A glutamate on a helix of 5-carboxymethyl-2-hydroxymuconate isomerase from Vibrio marked this site, with several residues of a nanobody gathered around it. Beside that helix, the nanobody's CDR3 paired backbone to backbone with a target strand.

Target sequence: MINLRMEYSAPVDERVNISRLLEDLHQVLLHDETIQRFGLSVKSNAIRSHQWFVGEQLDSADFIQLVVEVSQEYVADIRHTVIEKLTERFEQDAEKIENISVFLRAIEQHYIRHRS

Starting nanobody: EVQLVESGGGVVQPGGSLRLSCAASGFTISRALTYWYRQAAGIERELIASIDRSGDTDYVDSVKGRFTISRDNSENTMYLQMNSLRAEDTGLYYCARRSPVRIFVLGILLPPPIYWGQGTLVTVSS

Structure prediction before any mutation:
Amino acid sequence: MINLRMEYSAPVDERVNISRLLEDLHQVLLHDETIQRFGLSVKSNAIRSHQWFVGEQLDSADFIQLVVEVSQEYVADIRHTVIEKLTERFEQDAEKIENISVFLRAIEQHYIRHRS
Amino acid sequence: EVQLVESGGGVVQPGGSLRLSCAASGFTISRALTYWYRQAAGIERELIASIDRSGDTDYVDSVKGRFTISRDNSENTMYLQMNSLRAEDTGLYYCARRSPVRIFVLGILLPPPIYWGQGTLVTVSS
Repeated sequence: MINLRMEYSAPVDERVNISRLLEDLHQVLLHDETIQRFGLSVKSNAIRSHQWFVGEQLDSADFIQLVVEVSQEYVADIRHTVIEKLTERFEQDAEKIENISVFLRAIEQHYIRHRS
Repeated sequence: EVQLVESGGGVVQPGGSLRLSCAASGFTISRALTYWYRQAAGIERELIASIDRSGDTDYVDSVKGRFTISRDNSENTMYLQMNSLRAEDTGLYYCARRSPVRIFVLGILLPPPIYWGQGTLVTVSS
């Protein structure tokens, strides 16, 4: 499973169609050959941040933070998709936003004990 | 897709002038940090000029006062005006664009991807 979480500051709504951006990012992952080959499902959501602080100040600047999470064993295989394909979508759909960060993180896969 | 296409290179005598063009597609040039590089034979590519989103420019000392970077936002094109050309200015000239997106993999900030054009040849000879 790949989790895609987009967090953005409230002013971004005036400059970016967040629903379209999220759908586009989701489709990039869904149609990626490597992700399809591994059979990974994709879950994506967007969260609007009401307030954002940088240091001691309430920040009013435009900001998008994208977090892509996958189990450690797949991180190396999807690096290219995150670095190139997702970045290209921000350049197309959110070019007005100066503060865009993308994080590729591993989630720890806990063994789920089957009870039957 | 992000593409950069250089043009305007050619052969010119010392003291002459050329204007290079870099046509951009797949991004808005006025919202990007873009660069001119050059590469002489047997030497690594050298950054020579940059222009940022505010239109602020920077130059390497060897071209300062002779070269001018500019852009036309309506044509999505960056320019390099080269005056008082010297034999040492001979080389391949590339435009380049750095991705504005900051990418962290497992907590490590990666170098930003750089998009290059194919280059245009400038020859300064008598």

The glutamate was target E91, with numbering running sequentially along each chain rather than by an antibody scheme. All structures and outcomes here were predicted by a model, and none was tested at the bench. Each candidate made one change to the running best, initially the starting nanobody.

The first candidate was F104I, in CDR3. Binder F104 lay against target F103 and formed backbone hydrogen bonds with target V102 and L104. The change left predicted affinity about as it was. Isoleucine kept all these contacts, suggesting that they did not require a ring. The starting design remained the running best.

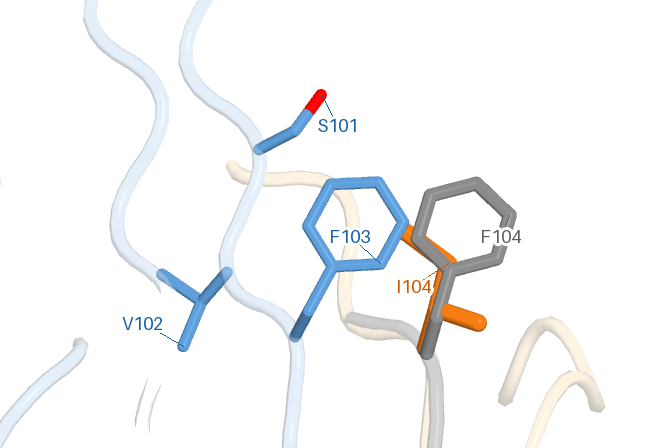
F104I near target S101, V102 and F103, with the old side chain gray, the new one orange and target residues blue. Throughout, dashed lines are the polar contacts of just the one model drawn; a bond that most other predictions lack is treated as absent in the text.

F104Y added a hydroxyl to the same ring beside target F103. Checked in silico, it looked like a wash and was not kept. Tyrosine preserved the packing and strand pairing, and its hydroxyl apparently added nothing useful.

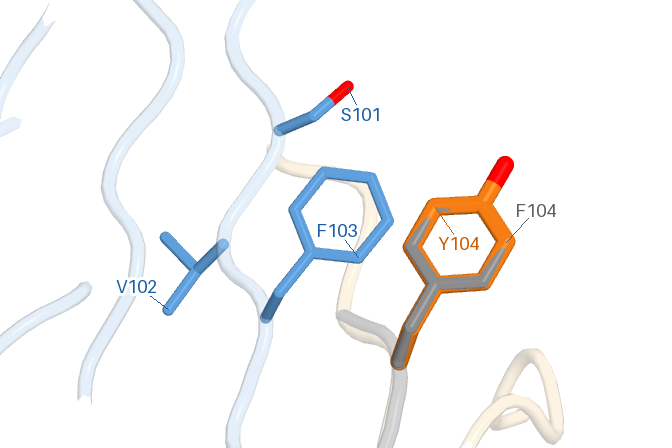
F104Y beside target S101, V102 and F103.

R102T replaced a CDR3 arginine whose backbone bonded to target I100 and V102. With this change, the target was expected to be held about equally tightly, so arginine stayed. Threonine made the same backbone bonds, probably because it suits an extended strand.

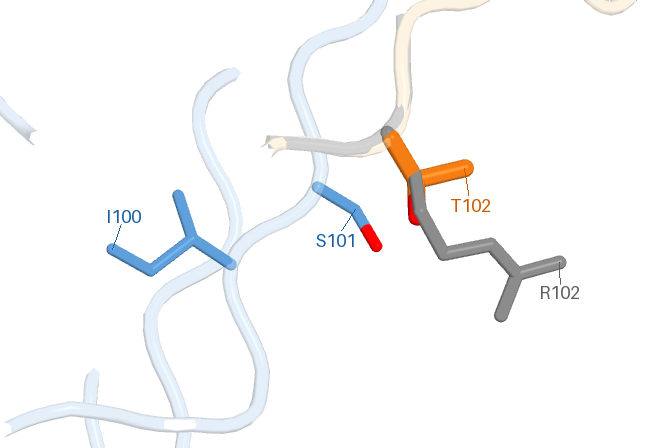
R102T with target I100 and S101.

I103E put an acid in place of the CDR3 isoleucine resting on target I83. For this variant, predicted binding deteriorated sharply. The model could not place the nanobody with confidence, so there were no new contacts to read. A plausible cause was the cost of pulling a charged group out of water and against a hydrophobic surface.

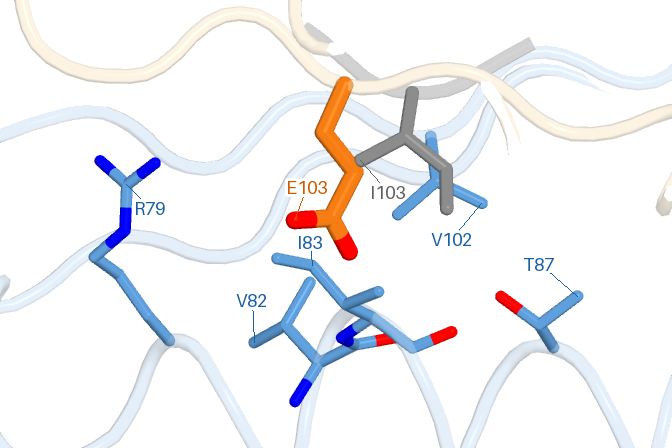
I103E laid onto the earlier design's pose, among target R79, V82, I83, T87 and V102.

P100N changed a CDR3 proline that leaned on target E91. It improved predicted affinity and became the running best. The asparagine only grazed target E91, I97, E98 and I100, so the benefit may have come from the backbone: removing proline loosens the chain and frees an amide for hydrogen bonding.

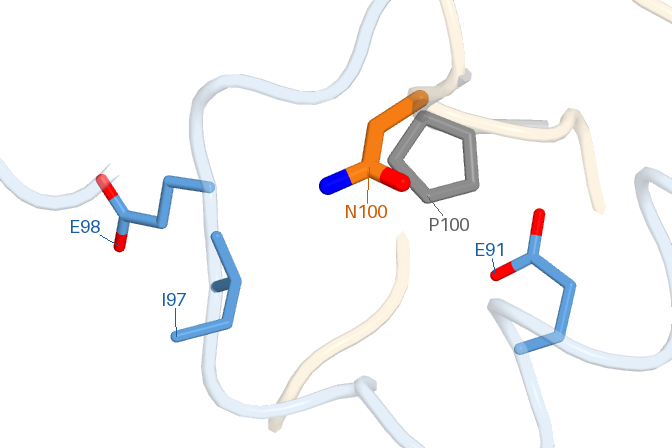
P100N near target E91, I97 and E98.

V101P altered the next binder residue, which nestled against target T87, I100 and V102. In silico, it looked like a downgrade and was dropped. Proline touched target T87, E91 and I100 but not V102. Although binder N100 gained a backbone bond to target E91, the lost packing or a constrained entry into the strand may have cost more.

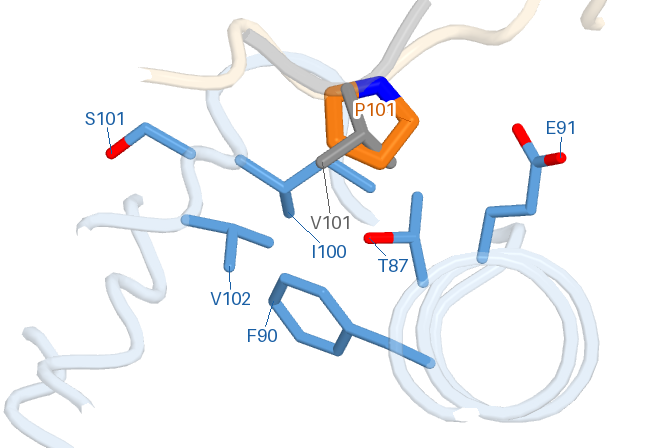
V101P among target T87, F90, E91, I100 and V102.

R97G removed a side chain at the base of CDR3 that touched target E91 and formed a salt bridge with it. The target was predicted to be held more tightly, and R97G joined P100N in the running best. Glycine made no lasting contact, but hydrogen bonds appeared from binder E1, F27 and R31 to target Q92, E95 and I97, respectively. Losing the bulky arginine perhaps let the N-terminus and CDR1 settle closer.

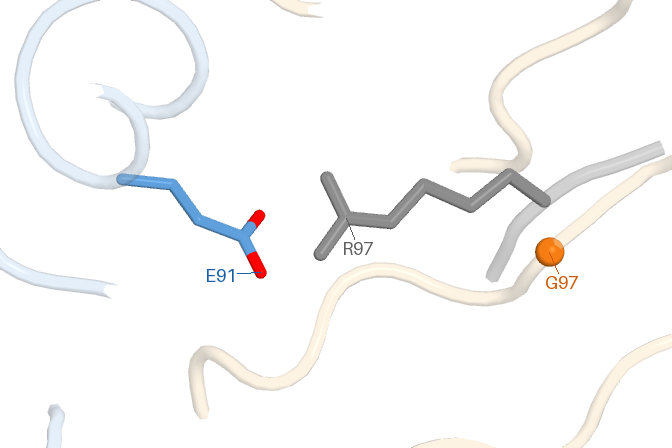
R97G beside target E91.

L106F enlarged a CDR3 leucine that fitted against target V75, R105 and A106 and shared a backbone bond with target L104. Modelled binding deteriorated, and leucine stayed. Phenylalanine lost the contact with target R105 while keeping the others, and binder V105 came away from target I83. The ring was probably an awkward shape for this spot.

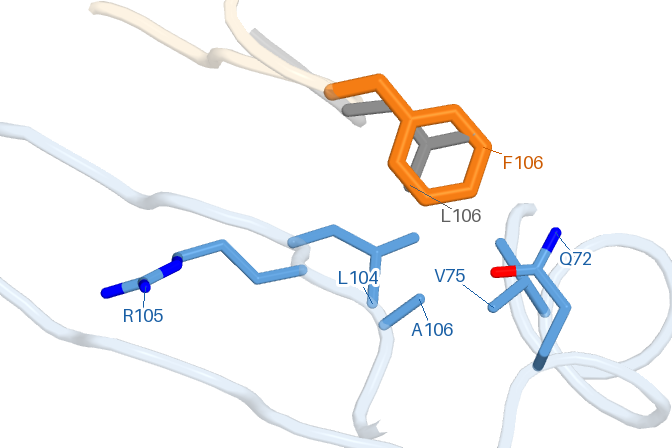
L106F among target Q72, V75, L104, R105 and A106.

F27R changed a CDR1 residue whose backbone bonded to target E95. It greatly weakened predicted affinity. Despite its complementary charge, arginine only brushed target E91 and E95, while binder E1, V2 and T28 lost contacts with target Q92, E88 and E95. The phenylalanine may have braced CDR1 and the neighbouring N-terminus.

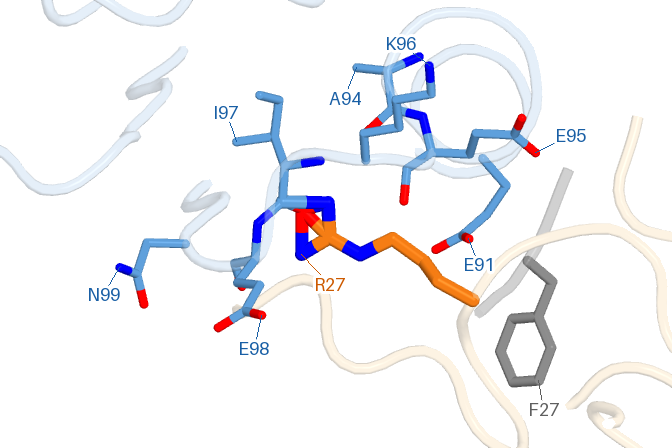
F27R near target E91, A94, E95 and K96.

T28N replaced the adjacent CDR1 threonine, hydrogen bonded to target E95 through both backbone and side chain. The computed result looked like an upgrade, and the running best now carried P100N, R97G and T28N. Asparagine hardly met target E95, but binder F27 came to rest on target E91. A small shift of the loop may have been worth more than the lost bonds.

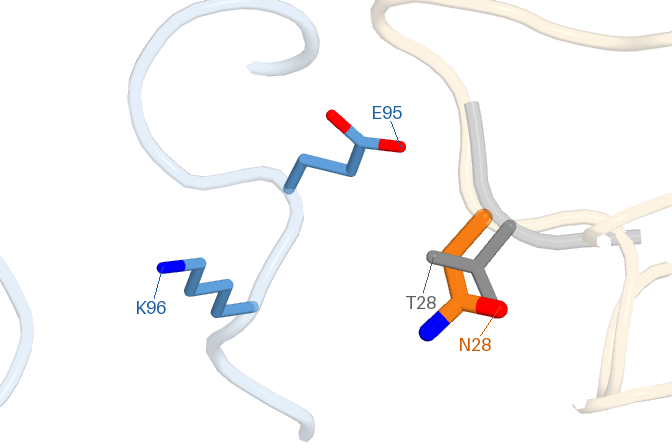
T28N with target E95 and K96.

L106N made a polar residue of the leucine lying against target V75, R105 and A106. The target was expected to be held more weakly, so the change was set aside. Asparagine kept the strand pairing and hydrogen bonded to target Q72 and the backbone of target A106. These bonds apparently did not repay the lost packing, and binder E1 and N100 also lost their bonds to the helix.

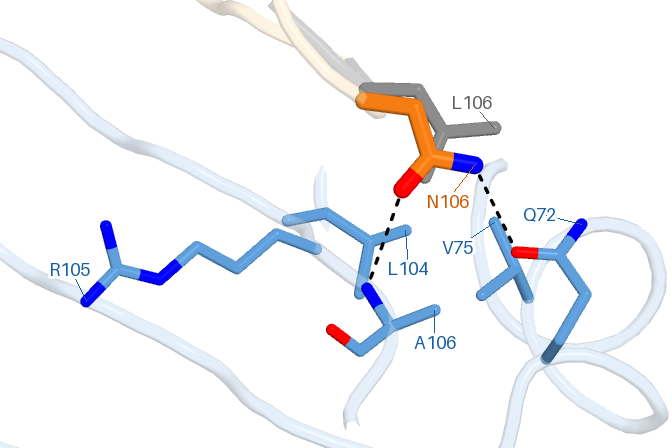
L106N among target Q72, V75, R105 and A106.

Y115I changed the tyrosine at the end of CDR3, which lay across target E88 and E91 and hydrogen bonded to the latter. For this variant, predicted binding fell steeply. Isoleucine had no stable contact, and binder E1, F27 and N100 lost interactions with target Q92 or E91, although binder P113 reached target I83 and E84. The tyrosine's reach and hydroxyl likely anchored this side of the interface.

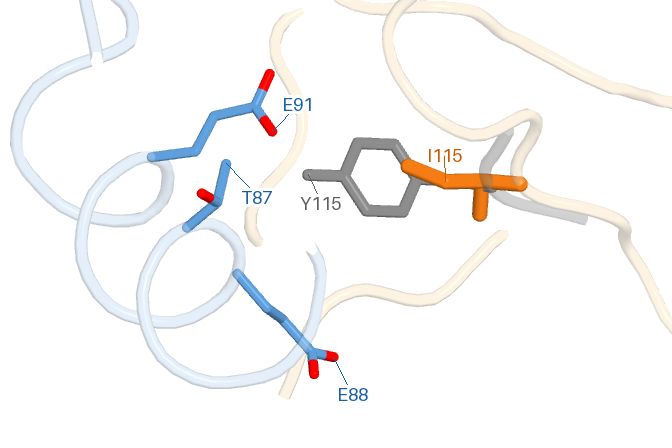
Y115I near target T87, E88 and E91.

F104L returned to the binder phenylalanine that paired with the target strand and touched target F103. The change weakened predicted affinity by a wide margin. Leucine kept the same contacts, while binder V101 lost touch with target F90. The contacts did not explain so large a drop, given that isoleucine had been tolerated, albeit in the starting design.

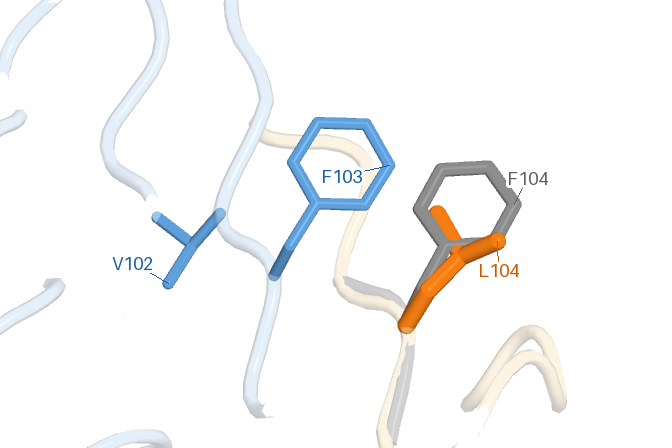
F104L beside target V102 and F103.

R102H replaced the binder arginine that bonded to the backbone of target I100 and V102 and by now also rested on target S101. Checked in silico, it looked like a severe downgrade, and no reliable binding arrangement emerged. Since threonine had been tolerated earlier, lost charge alone was an unlikely cause; the histidine ring may have fitted the paired strand poorly.

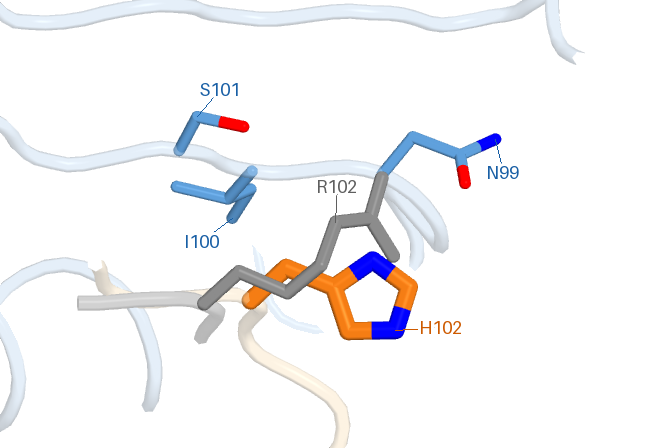
R102H with target N99, I100 and S101.

L106D introduced a negative charge where leucine met target V75, R105 and A106. With it, the target was predicted to be held far more weakly. Aspartate retained only the backbone bond to target L104 and formed no salt bridge with target R105, while binder N100 and V101 lost helix contacts. The cost of shielding a charge from water probably compounded the lost packing.

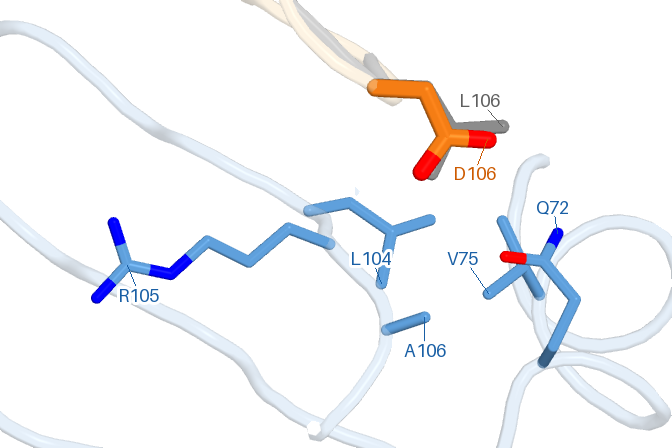
L106D among target V75, L104, R105 and A106.

N100Y placed a ring at the CDR3 position whose backbone now bonded to target E91. For this variant, computed binding deteriorated greatly, and the nanobody's placement became uncertain. Tyrosine may have been too large for a space that had accommodated proline and asparagine.

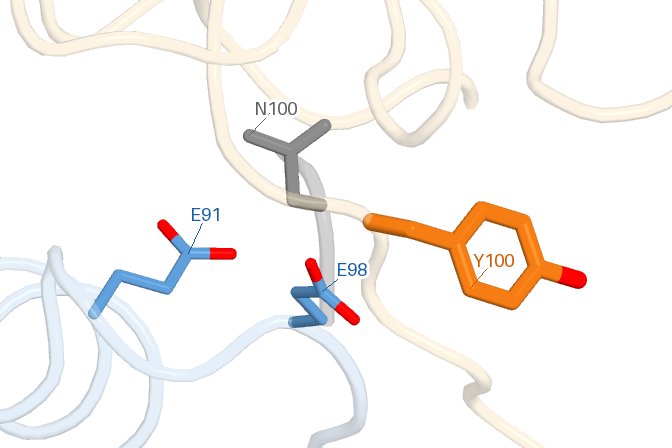
N100Y near target E91 and E98.

The best design overall combined T28N, R97G and P100N. It was predicted to bind far better than the starting nanobody, with a confidently modelled interface.

Final nanobody: EVQLVESGGGVVQPGGSLRLSCAASGFNISRALTYWYRQAAGIERELIASIDRSGDTDYVDSVKGRFTISRDNSENTMYLQMNSLRAEDTGLYYCAGRSNVRIFVLGILLPPPIYWGQGTLVTVSS

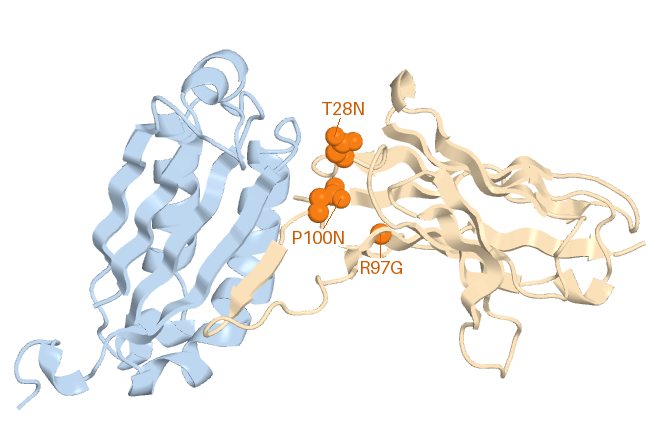
The whole final complex, with the target pale blue, the binder pale orange and the side chains that differ from the start as orange spheres.

The predictions favored a binder whose positions 102, 104 and 106 paired with the backbone of target I100, V102 and L104. Hydrophobic side chains supported that pairing: binder V101 between the target's helix and strand, binder I103, V105 and L110 on target I83, and binder L106 against target V75, R105 and A106. Binder position 102 accepted arginine or threonine, and position 104 accepted phenylalanine, tyrosine or isoleucine, at least in the starting design.

Around target E91, the predictions favored aromatic binder residues at 27 and 115, asparagine at 28 and 100, and glycine at 97, even at the price of a salt bridge. In the binder, they disfavored acids at 103 and 106, phenylalanine or asparagine at 106, proline at 100 or 101, tyrosine at 100, histidine at 102, leucine at 104, arginine at 27 and isoleucine at 115.